Side chains at the interface of a minibinder and LptB

Our target is LptB, the ATP-binding protein of the lipopolysaccharide export system: MSLLQVTDLGKSFGGVKAVDGISFDLAAGELLALIGPNGAGKSTTFNMVNGQLRADRGSIRLDGEELVGRRPREIWRLGVGRTFQIAETFASLTVVENVQMALLSHDHKLFSTWRRASDHKRGEALALLDQVGMKAQADRPCSVLAYGDVKRVELAIAMANSPKLLLMDEPTAGMAPQERNSLMALTKQLVIDRGMAVLFTEHSMDVVFAYADRMIVLARGRLIAQGKPLEIRDHPKVQEVYFGSGKTFAHPQAARTSLRSATPLAGGSASSPAKPVLRRSLKEPV

Our starting binder is an 83-residue minibinder: MTKEEAFEILDELAEEIKEENKNFTEENGYIEDMEEQMKDLKEFLKDEVKDLKKYIKSLDEVQEHLLMLILQHLYYSFYSNFM

Co-folded model of the target and the binder:
């Protein structure tokens, strides 16, 4: 039985169909990649699932609950999490403190009942950090971590509300190849260990082919292929979208390009939220 | 630090969150309910800041590290609920 069921999902901007009737599902314990060229509808699809955009038609069901028309906070409460670039916002806060603050929000406890920051759910925070390989660094400031380790902390933060579905927007962007493999191997292990589902976007096809359980490929707002990585690698329409049209399958020298970069309708929505810009007094606490 | 200094910093973060959300919406160019979403965010921040100020008033003193934890909590709550 699928955890997430997307049916005939559509979204237009000014008469341009950014997403044009796509359907797919995602099971608990499954790592699903959403790929395609720029402007293919990836970000628009992603943002409809997370509630940033309201679909014009179709449905998105999580564990039987319709998400279309719900606000992001309702979707979050239903079990959809996502990663944010938030772990380095306040330079003096430690790795474990960042996870503790996420756990506070999950419990809905009034801040006024909390007497000591260092004691609030520290054991639970350490357990989450252990799952991402960051327990040994729990008392270090996040500001001194290597980039890949910050991303691991951000995964632990996202897991604080025990999501059924985790959304990851280009999680390996800006990483060296070995760091990308380490993060995705960790993500796949978390999917297995927790029975969590993950929907992720990615630009690097090598990472996707190595780690995804299944892939869906968008082009010009339409789903053109889905299947296991091996099936997608050799798929004629996928090759045409990524390598150009006019080529025969057996002869790559026959270069006729009819596909360029995707239509630029999904640009800004693909970006991660900007880091906050705080005054100097907030940025220099120590 | 003084409670008044802590309140000013908390209010400042709330204003920066509103600006960050506005900039995100404008940069993406397609949030259809921007006016309603901004109204919802303002109400959320008003309620959250009010509760955090009440907590700060209950303290004997405000340590800077504790304020940073309060700010991170507010920021995480914004991201979870609105981003």
């Amino acid at each position: 039985m699928s955890l997430l069921q997307v049916t005939d999902l559509g979204k237009s901007f000014g008469g341009v169909k950014a997403v044009d009737g796509i359907s797919f599902d995602l099971a608990a314990g499954e790592l699903l990649a959403l790929i395609g060229p720029n402007g293919a509808g990836k970000s628009t699809t992603f943002n409809m699932v997370n509630g940033q955009l309201r679909a014009d038609r179709g449905s998105i069901r999580l564990d039987g609950e319709e998400l279309v028309g719900r606000r992001p906070r309702e979707i979050w409460r239903l079990g959809v999490g996502r990663t944010f670039q938030i772990a380095e916002t306040f330079a003096s806060l430690t790795v474990v403190e960042n996870v503790q603050m996420a756990l506070l929000s999950h419990d809905h406890k009034l801040f006024s009942t909390w007497r000591r920051a260092s004691d609030h759910k520290r054991g639970e925070a350490l357990a989450l950090l252990d799952q991402v390989g960051m327990k040994a660094q729990a008392d270090r400031p996040c500001s001194v971590l290597a980039y890949g380790d910050v991303k691991r902390v951000e995964l632990a933060i996202a897991m604080a509300n025990s999501p059924k579905l985790l959304l990851m927007d280009e999680p390996t962007a800006g990483m060296a190849p070995q760091e990308r493999n380490s993060l995705m191997a960790l993500t796949k292990q978390l999917v297995i260990d927790r029975g969590m589902a993950v929907l992720f976007t990615e630009h690097s096809m090598d990472v996707v082919f190595a780690y995804a359980d299944r892939m869906i490929v968008l082009a010009r707002g339409r789903l053109i292929a889905q299947g296991k990585p091996l099936e997608i690698r050799d798929h004629p329409k996928v090759q045409e979208v990524y390598f150009g049209s006019g080529k025969t399958f057996a002869h790559p020298q026959a270069a006729r390009t009819s596909l360029r970069s995707a239509t630029p309708l999904a640009g800004g929505s693909a970006s991660s939220p900007a880091k906050p810009v705080l005054r100097r007094s907030l940025k220099e606490p120590v | 630090m003084t409670k008044e200094e802590a309140f000013e910093i908390l209010d400042e973060l709330a204003e920066e969150i509103k600006e960050e959300n506005k900039n995100f919406t404008e940069e993406n160019g397609y949030i259809e309910d921007m006016e309603e979403q901004m109204k919802d965010l303002k109400e959320f921040l008003k309620d959250e800041v009010k509760d955090l100020k009440k907590y700060i008033k209950s303290l004997d003193e405000v340590q800077e590290h504790l304020l940073m934890l309060i700010l991170q909590h507010l920021y995480y709550s914004f991201y979870s609920n609105f981003m």

Let's begin with the site. The binder's third helix lies across a largely hydrophobic surface that includes target Phe84, Ile86, Phe90, Leu93 and Met101. Its second helix reaches target Phe111 at one end and target Arg71 and Arg73 at the other, while a binder loop sits by target Asn47 and Leu53.

Every structure here is predicted, and every change in binding is computed rather than measured. Each round is compared with the working design, meaning the best one so far.

Round one combines Y55I and Y75S, and the prediction is a large loss in affinity. Binder Tyr55, in the second helix, rests on target Phe111 and Ser112 and hydrogen-bonds to the backbone of target Trp114. Binder Tyr75, in the third, covers target Ile86 and Thr89. With both rings gone, the binder cannot be placed reliably. Lost packing is a plausible cause, but we cannot divide the blame.

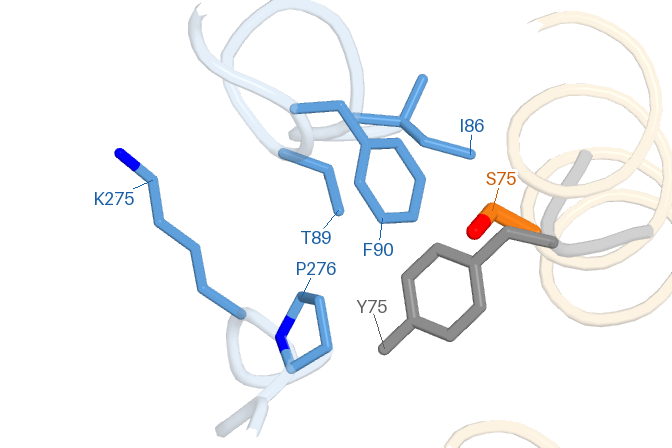
Y75S is laid onto the earlier pose near target Ile86, Thr89 and Phe90, with the old side chain gray, the new one orange and target residues blue. Here and below, any dashes link polar atoms that lie close in one sampled model; only those that persist from model to model count as bonds in the text.

Under Y55F, in round two, the interaction is expected to be essentially unaffected. Phenylalanine keeps the contacts with target Phe111 and Ser112, but has no hydroxyl to offer the Trp114 backbone. In this setting, the ring seems to be enough. With nothing gained, we keep the tyrosine.

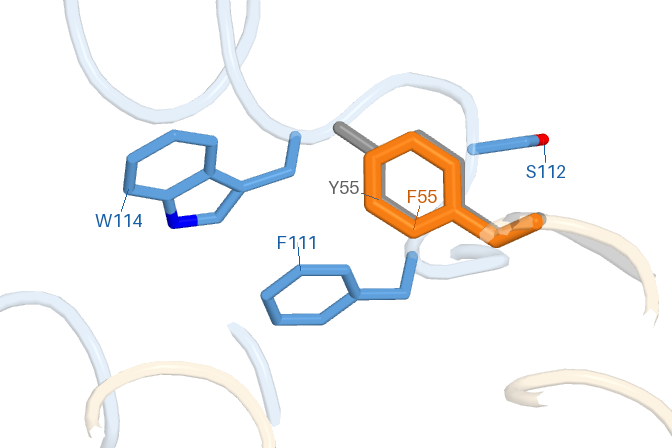
Y55F is shown beside target Phe111, Ser112 and Trp114.

Bearing I31Y, the binder of round three is predicted to bind with about the same strength. Neither side chain at this loop position makes lasting contact with the target, which probably explains why a larger ring adds nothing.

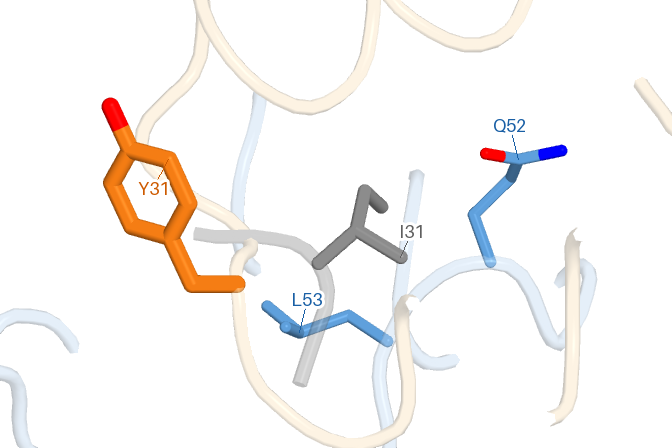
I31Y is shown with target Gln52 and Leu53.

In round four, with M68S and F82Q, computed affinity falls sharply. Both edits lie in the third helix. Binder Met68 spans target Phe90, Leu93 and Pro285, whereas the short, polar serine reaches only Leu93. Binder Phe82 hydrogen-bonds through its backbone to target Gln52, while the glutamine loses that bond and merely grazes target Pro72 and Arg73. Either edit could be costly.

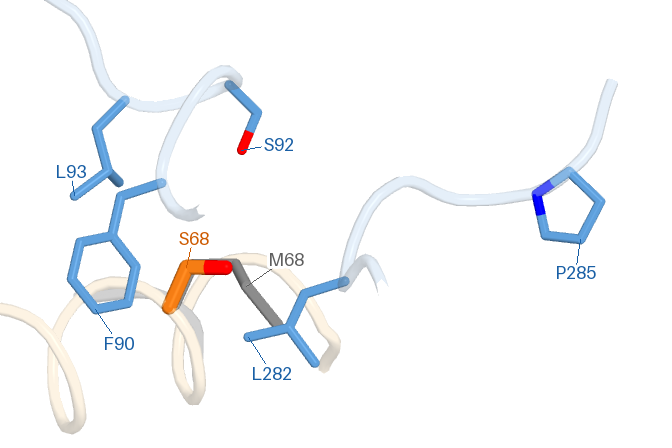
M68S is shown among target Phe90, Leu93 and Pro285.

Round five pairs N28Q with Y79H, and as far as predicted binding goes, the pair is highly detrimental. Binder Asn28, in the first helix, has no stable partner on the target, but binder Tyr79, in the third, lies against target Phe84 and Ile86. A smaller, more polar histidine may suit that patch poorly, although the variant yields no trustworthy pose and neither edit is tested alone.

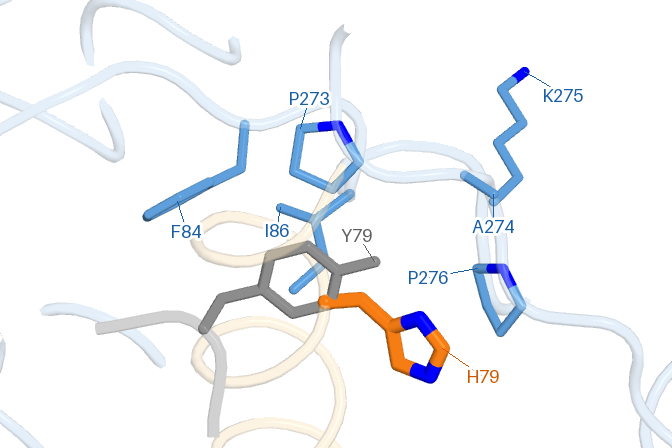
Y79H is laid onto the earlier pose near target Phe84, Ile86 and Pro273.

From what the model says, D40E with Y79F, in round six, likely diminishes binding. The binder shifts on the target. Its Asp40, in the second helix, forms salt bridges with target Arg71 and Arg73, but the glutamate holds neither. The ring at binder position 79 leaves target Phe84 and Ile86 for Leu110 and Ala117. The starting sequence remains our working design.

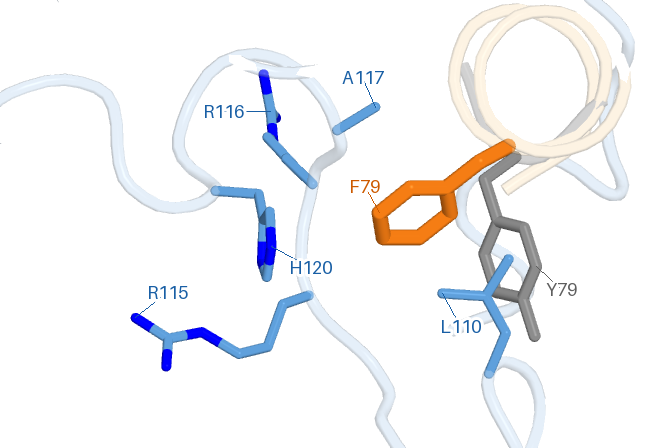
Y79F is shown near target Leu110 and Ala117, with the old binder laid onto the new pose.

Round seven tries N81L, for a large predicted loss in affinity. Binder Asn81, near the end of the third helix, leans on target Arg73, and their backbones share a hydrogen bond. With leucine, the pose moves and those contacts disappear. Leucine has the same backbone groups, so I infer that its greasy, branched side chain fits poorly beside the arginine.

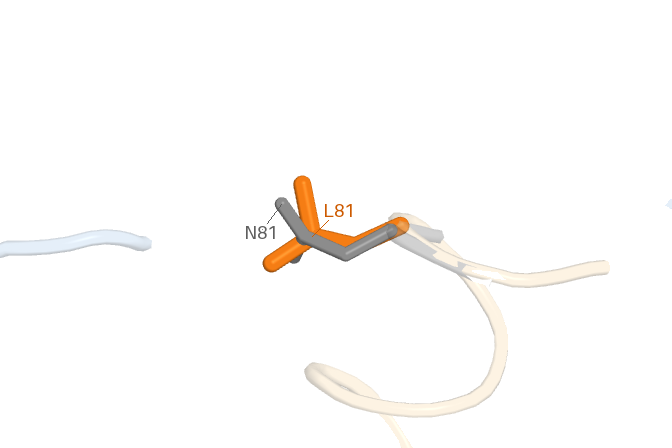
N81L is shown with the old binder laid onto the new pose and no target residue near enough to draw.

Under D40E alone, in round eight, the modelled interaction is about unchanged. The longer acid keeps the salt bridge to target Arg71 and loses the one to Arg73, while binder Glu36 lets go of target Arg71. This charged patch appears to tolerate rearrangement, which points to Y79F, alone or in combination, as the trouble in round six. We keep the aspartate.

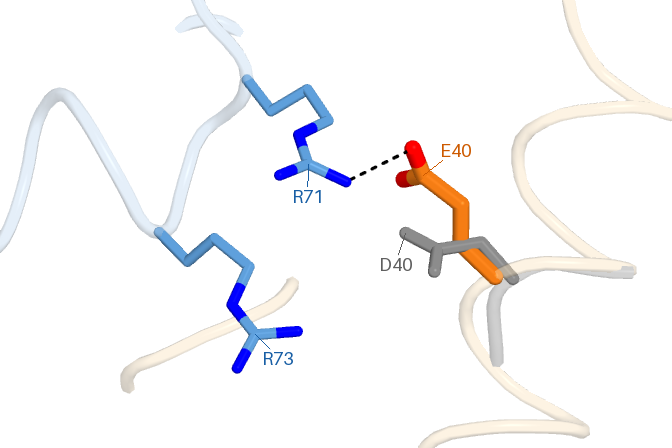
D40E is shown with target Arg71 and Arg73.

Bearing N28Y and Q72G, the binder of round nine is predicted to bind far less strongly. Binder position 28 makes no lasting contact before or after. Binder Gln72, midway along the third helix, nestles against target Phe90, Leu93 and Met101 and hydrogen-bonds to target Asn98 and the Ile86 backbone. Glycine only brushes target Met101 and Ser105, and the pose shifts. Since glycine also tends to destabilize helices, it is the likelier culprit, though the pairing leaves that open.

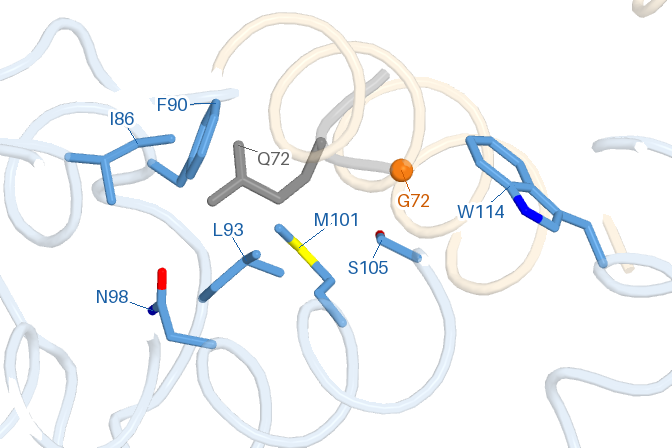
Q72G is shown among target Ile86, Phe90, Leu93, Asn98 and Met101.

With F44R, in round ten, predicted affinity drops steeply. Binder Phe44, in the second helix, only skims target Arg73, and the variant has no dependable pose, so contacts explain little. The new arginine might repel that target arginine, or the ring might support the binder's own fold.

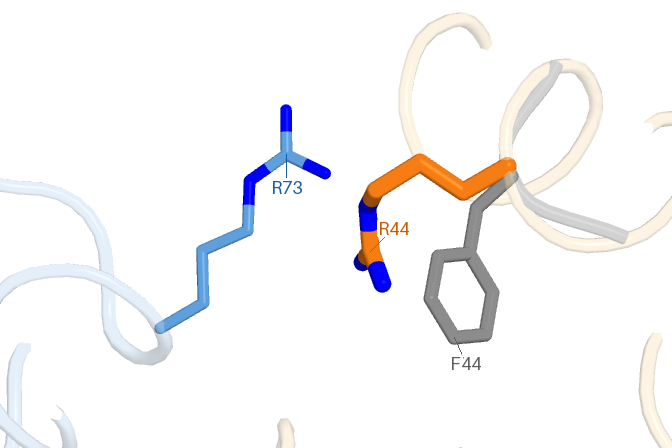
F44R is laid onto the earlier pose beside target Arg73.

Round eleven is Q72T, which is strongly detrimental to modelled binding. Threonine still touches target Phe90, Leu93 and Met101, but the hydrogen bonds to target Asn98 and the Ile86 backbone are gone. Hydrophobic contact survives and the design still suffers, which suggests that this position needs polar groups with glutamine's reach. The working design stays as it is.

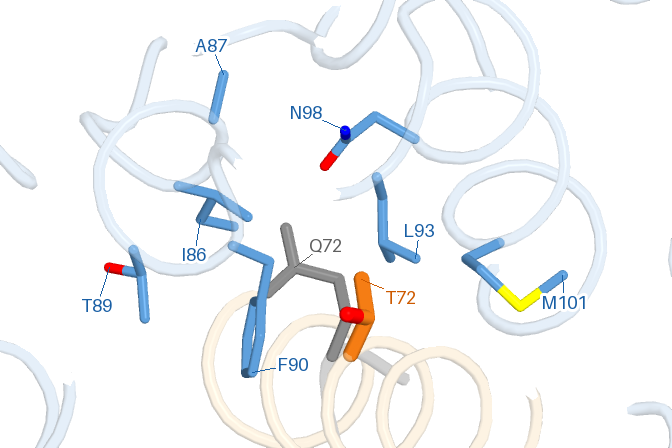
Q72T is shown among target Ile86, Phe90, Leu93, Asn98 and Met101.

According to the model, Y76I with N81Q, in round twelve, likely enhances binding. At binder position 76, in the third helix, isoleucine keeps tyrosine's contacts with target Ile86 and Ala102 and trades Ile157 for Met101, all suitably nonpolar partners. Binder Gln81 keeps the backbone bond to target Arg73, adds a further hydrogen bond to it, and reaches target Trp76. Unlike leucine, glutamine extends this position while staying polar. Either edit may supply the gain, and both enter the working design.

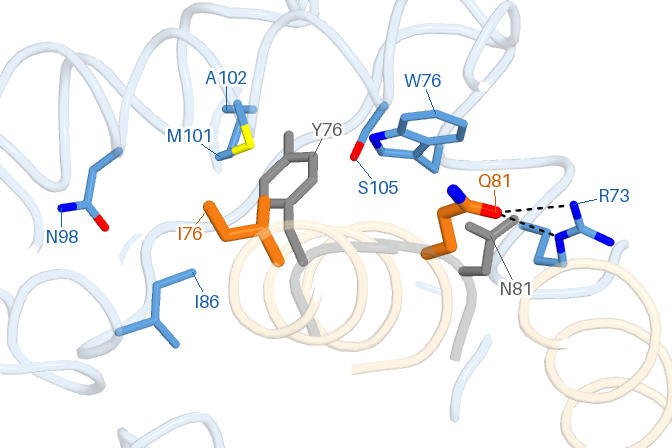
Y76I and N81Q are shown with target Arg73, Trp76, Ile86, Met101 and Ala102.

Round thirteen makes Y55F on this new background, and the computed result is a loss in affinity. The hydrogen bond to the target's Trp114 backbone goes again, but now the ring also leaves target Phe111 for Trp114 and Arg115. That move may be why an edit that is neutral in round two is costly here. Binder Tyr55 stays.

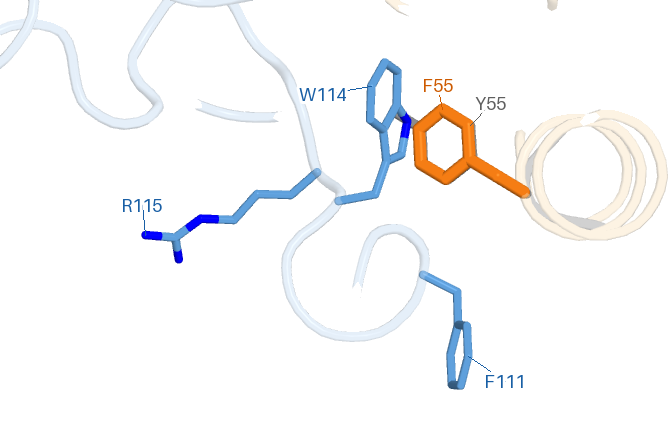
Y55F is shown beside target Phe111, Trp114 and Arg115.

Under E12N and E20M, in round fourteen, the interaction is predicted to be heavily disfavored. Both sit in the first helix, where binder Glu12 has no regular target contact and binder Glu20 touches target Ala274. No convincing complex emerges, and such sparse contacts don't tell us why. Removing two negative charges may matter, but that is conjecture.

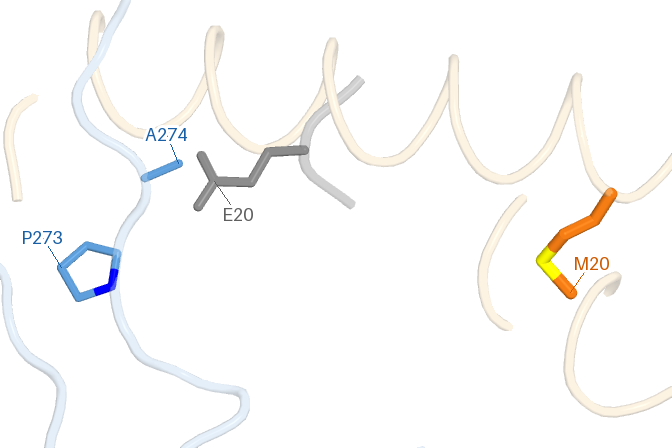
E20M is laid onto the earlier pose near target Pro273 and Ala274.

Bearing Y30F, the binder of round fifteen is expected to bind more strongly. This loop residue gives up its hydrogen bond to target Asn47, while its ring stays against target Asn47, Gln52 and Leu53. A hydroxyl must shed water to bond at an interface, and perhaps this one doesn't repay the cost. Binder Glu16 also picks up contact with target Leu278, including a hydrogen bond to its backbone, so the benefit may be partly indirect. We carry Y30F forward.

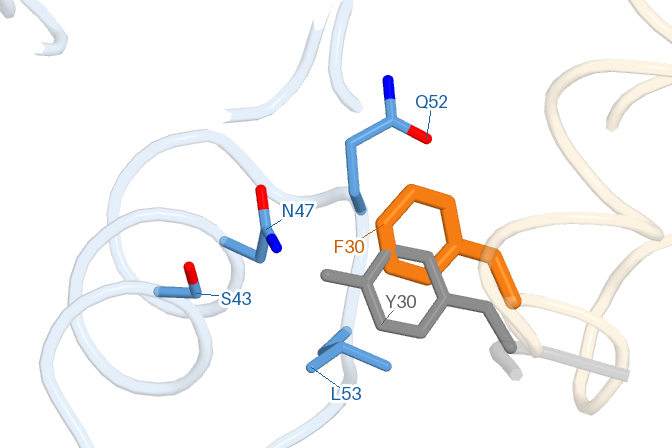
Y30F is shown with target Asn47, Gln52 and Leu53.

In round sixteen, with H73Y and Y79K, predicted affinity is roughly maintained. At binder position 73, in the third helix, tyrosine keeps histidine's packing with target Met101, Leu104 and Ser105, loses the bond to the Met101 backbone, and swaps target Phe111 for Trp114. Binder Lys79 still lies against target Phe84 and Ile86, presumably using its long hydrocarbon stem. The two edits could be offsetting each other, and neither is kept.

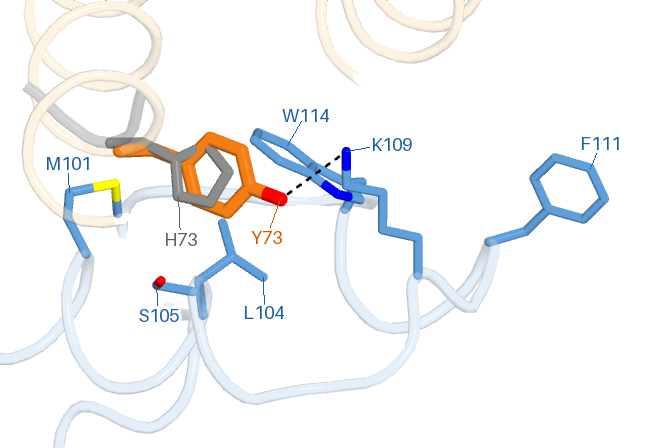
H73Y is shown among target Met101, Leu104, Ser105, Phe111 and Trp114.

Round seventeen is Q37L, which is detrimental to predicted binding. Binder Gln37, in the second helix, lightly touches target Gln52 and Pro72, and leucine settles more firmly on the proline. Elsewhere, some contacts form, but binder Glu16 releases target Leu278 and binder Met83 loses its backbone bond to target Gln52. Those losses may outweigh the added packing, and the edit is dropped.

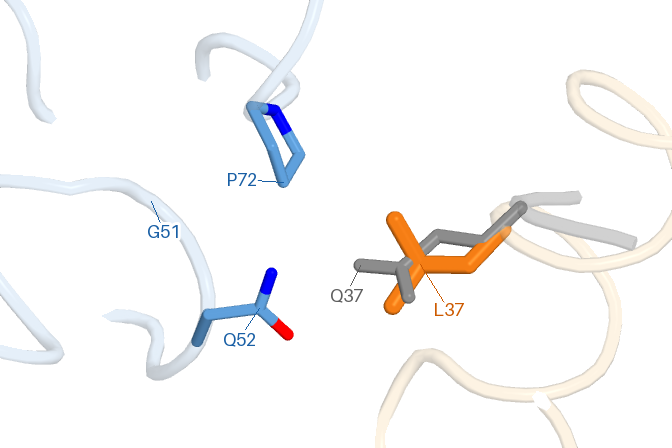
Q37L is shown beside target Gly51, Gln52 and Pro72.

The best design of the series therefore carries Y30F, Y76I and N81Q. Its interface is confidently modelled, and its predicted binding is far better than the start's. Here is its sequence: MTKEEAFEILDELAEEIKEENKNFTEENGFIEDMEEQMKDLKEFLKDEVKDLKKYIKSLDEVQEHLLMLILQHLYISFYSQFM

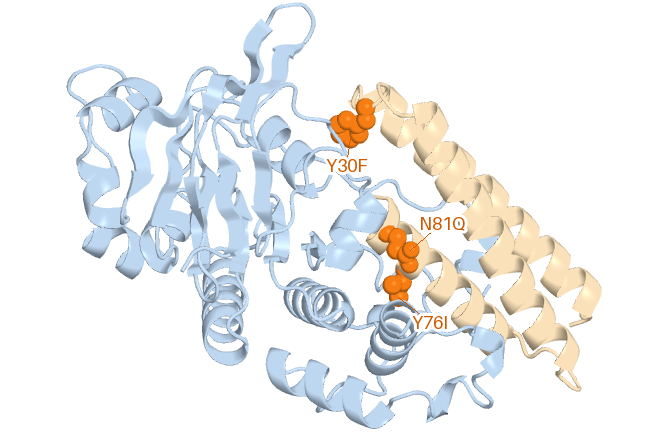
The whole final complex is shown with the target pale blue, the binder pale orange, and the Y30F, Y76I and N81Q side chains as orange spheres.

So what does LptB want from a binder? The predictions favor a third helix that covers the target's hydrophobic surface, here with binder Met68, Leu69, Leu71, Tyr75, Ile76 and Tyr79. Support for these individual choices comes from contacts and paired edits, and position 79 accepts lysine, at least alongside H73Y. The same helix does best with long polar side chains at two places: binder Gln72, reaching target Asn98 and the Ile86 backbone, and binder Gln81, favored together with Ile76, beside target Arg73.

Around that helix, the predictions favor phenylalanine at binder position 30, tyrosine at 55 against target Phe111, and an acid at binder position 40 facing target Arg71. On the binder, they advise against shortening Gln72, placing leucine at 37 or 81, placing arginine at 44, or making E12N and E20M together. They also favor caution with residues such as binder Phe44, where even a light contact can belong to a side chain that is costly to replace.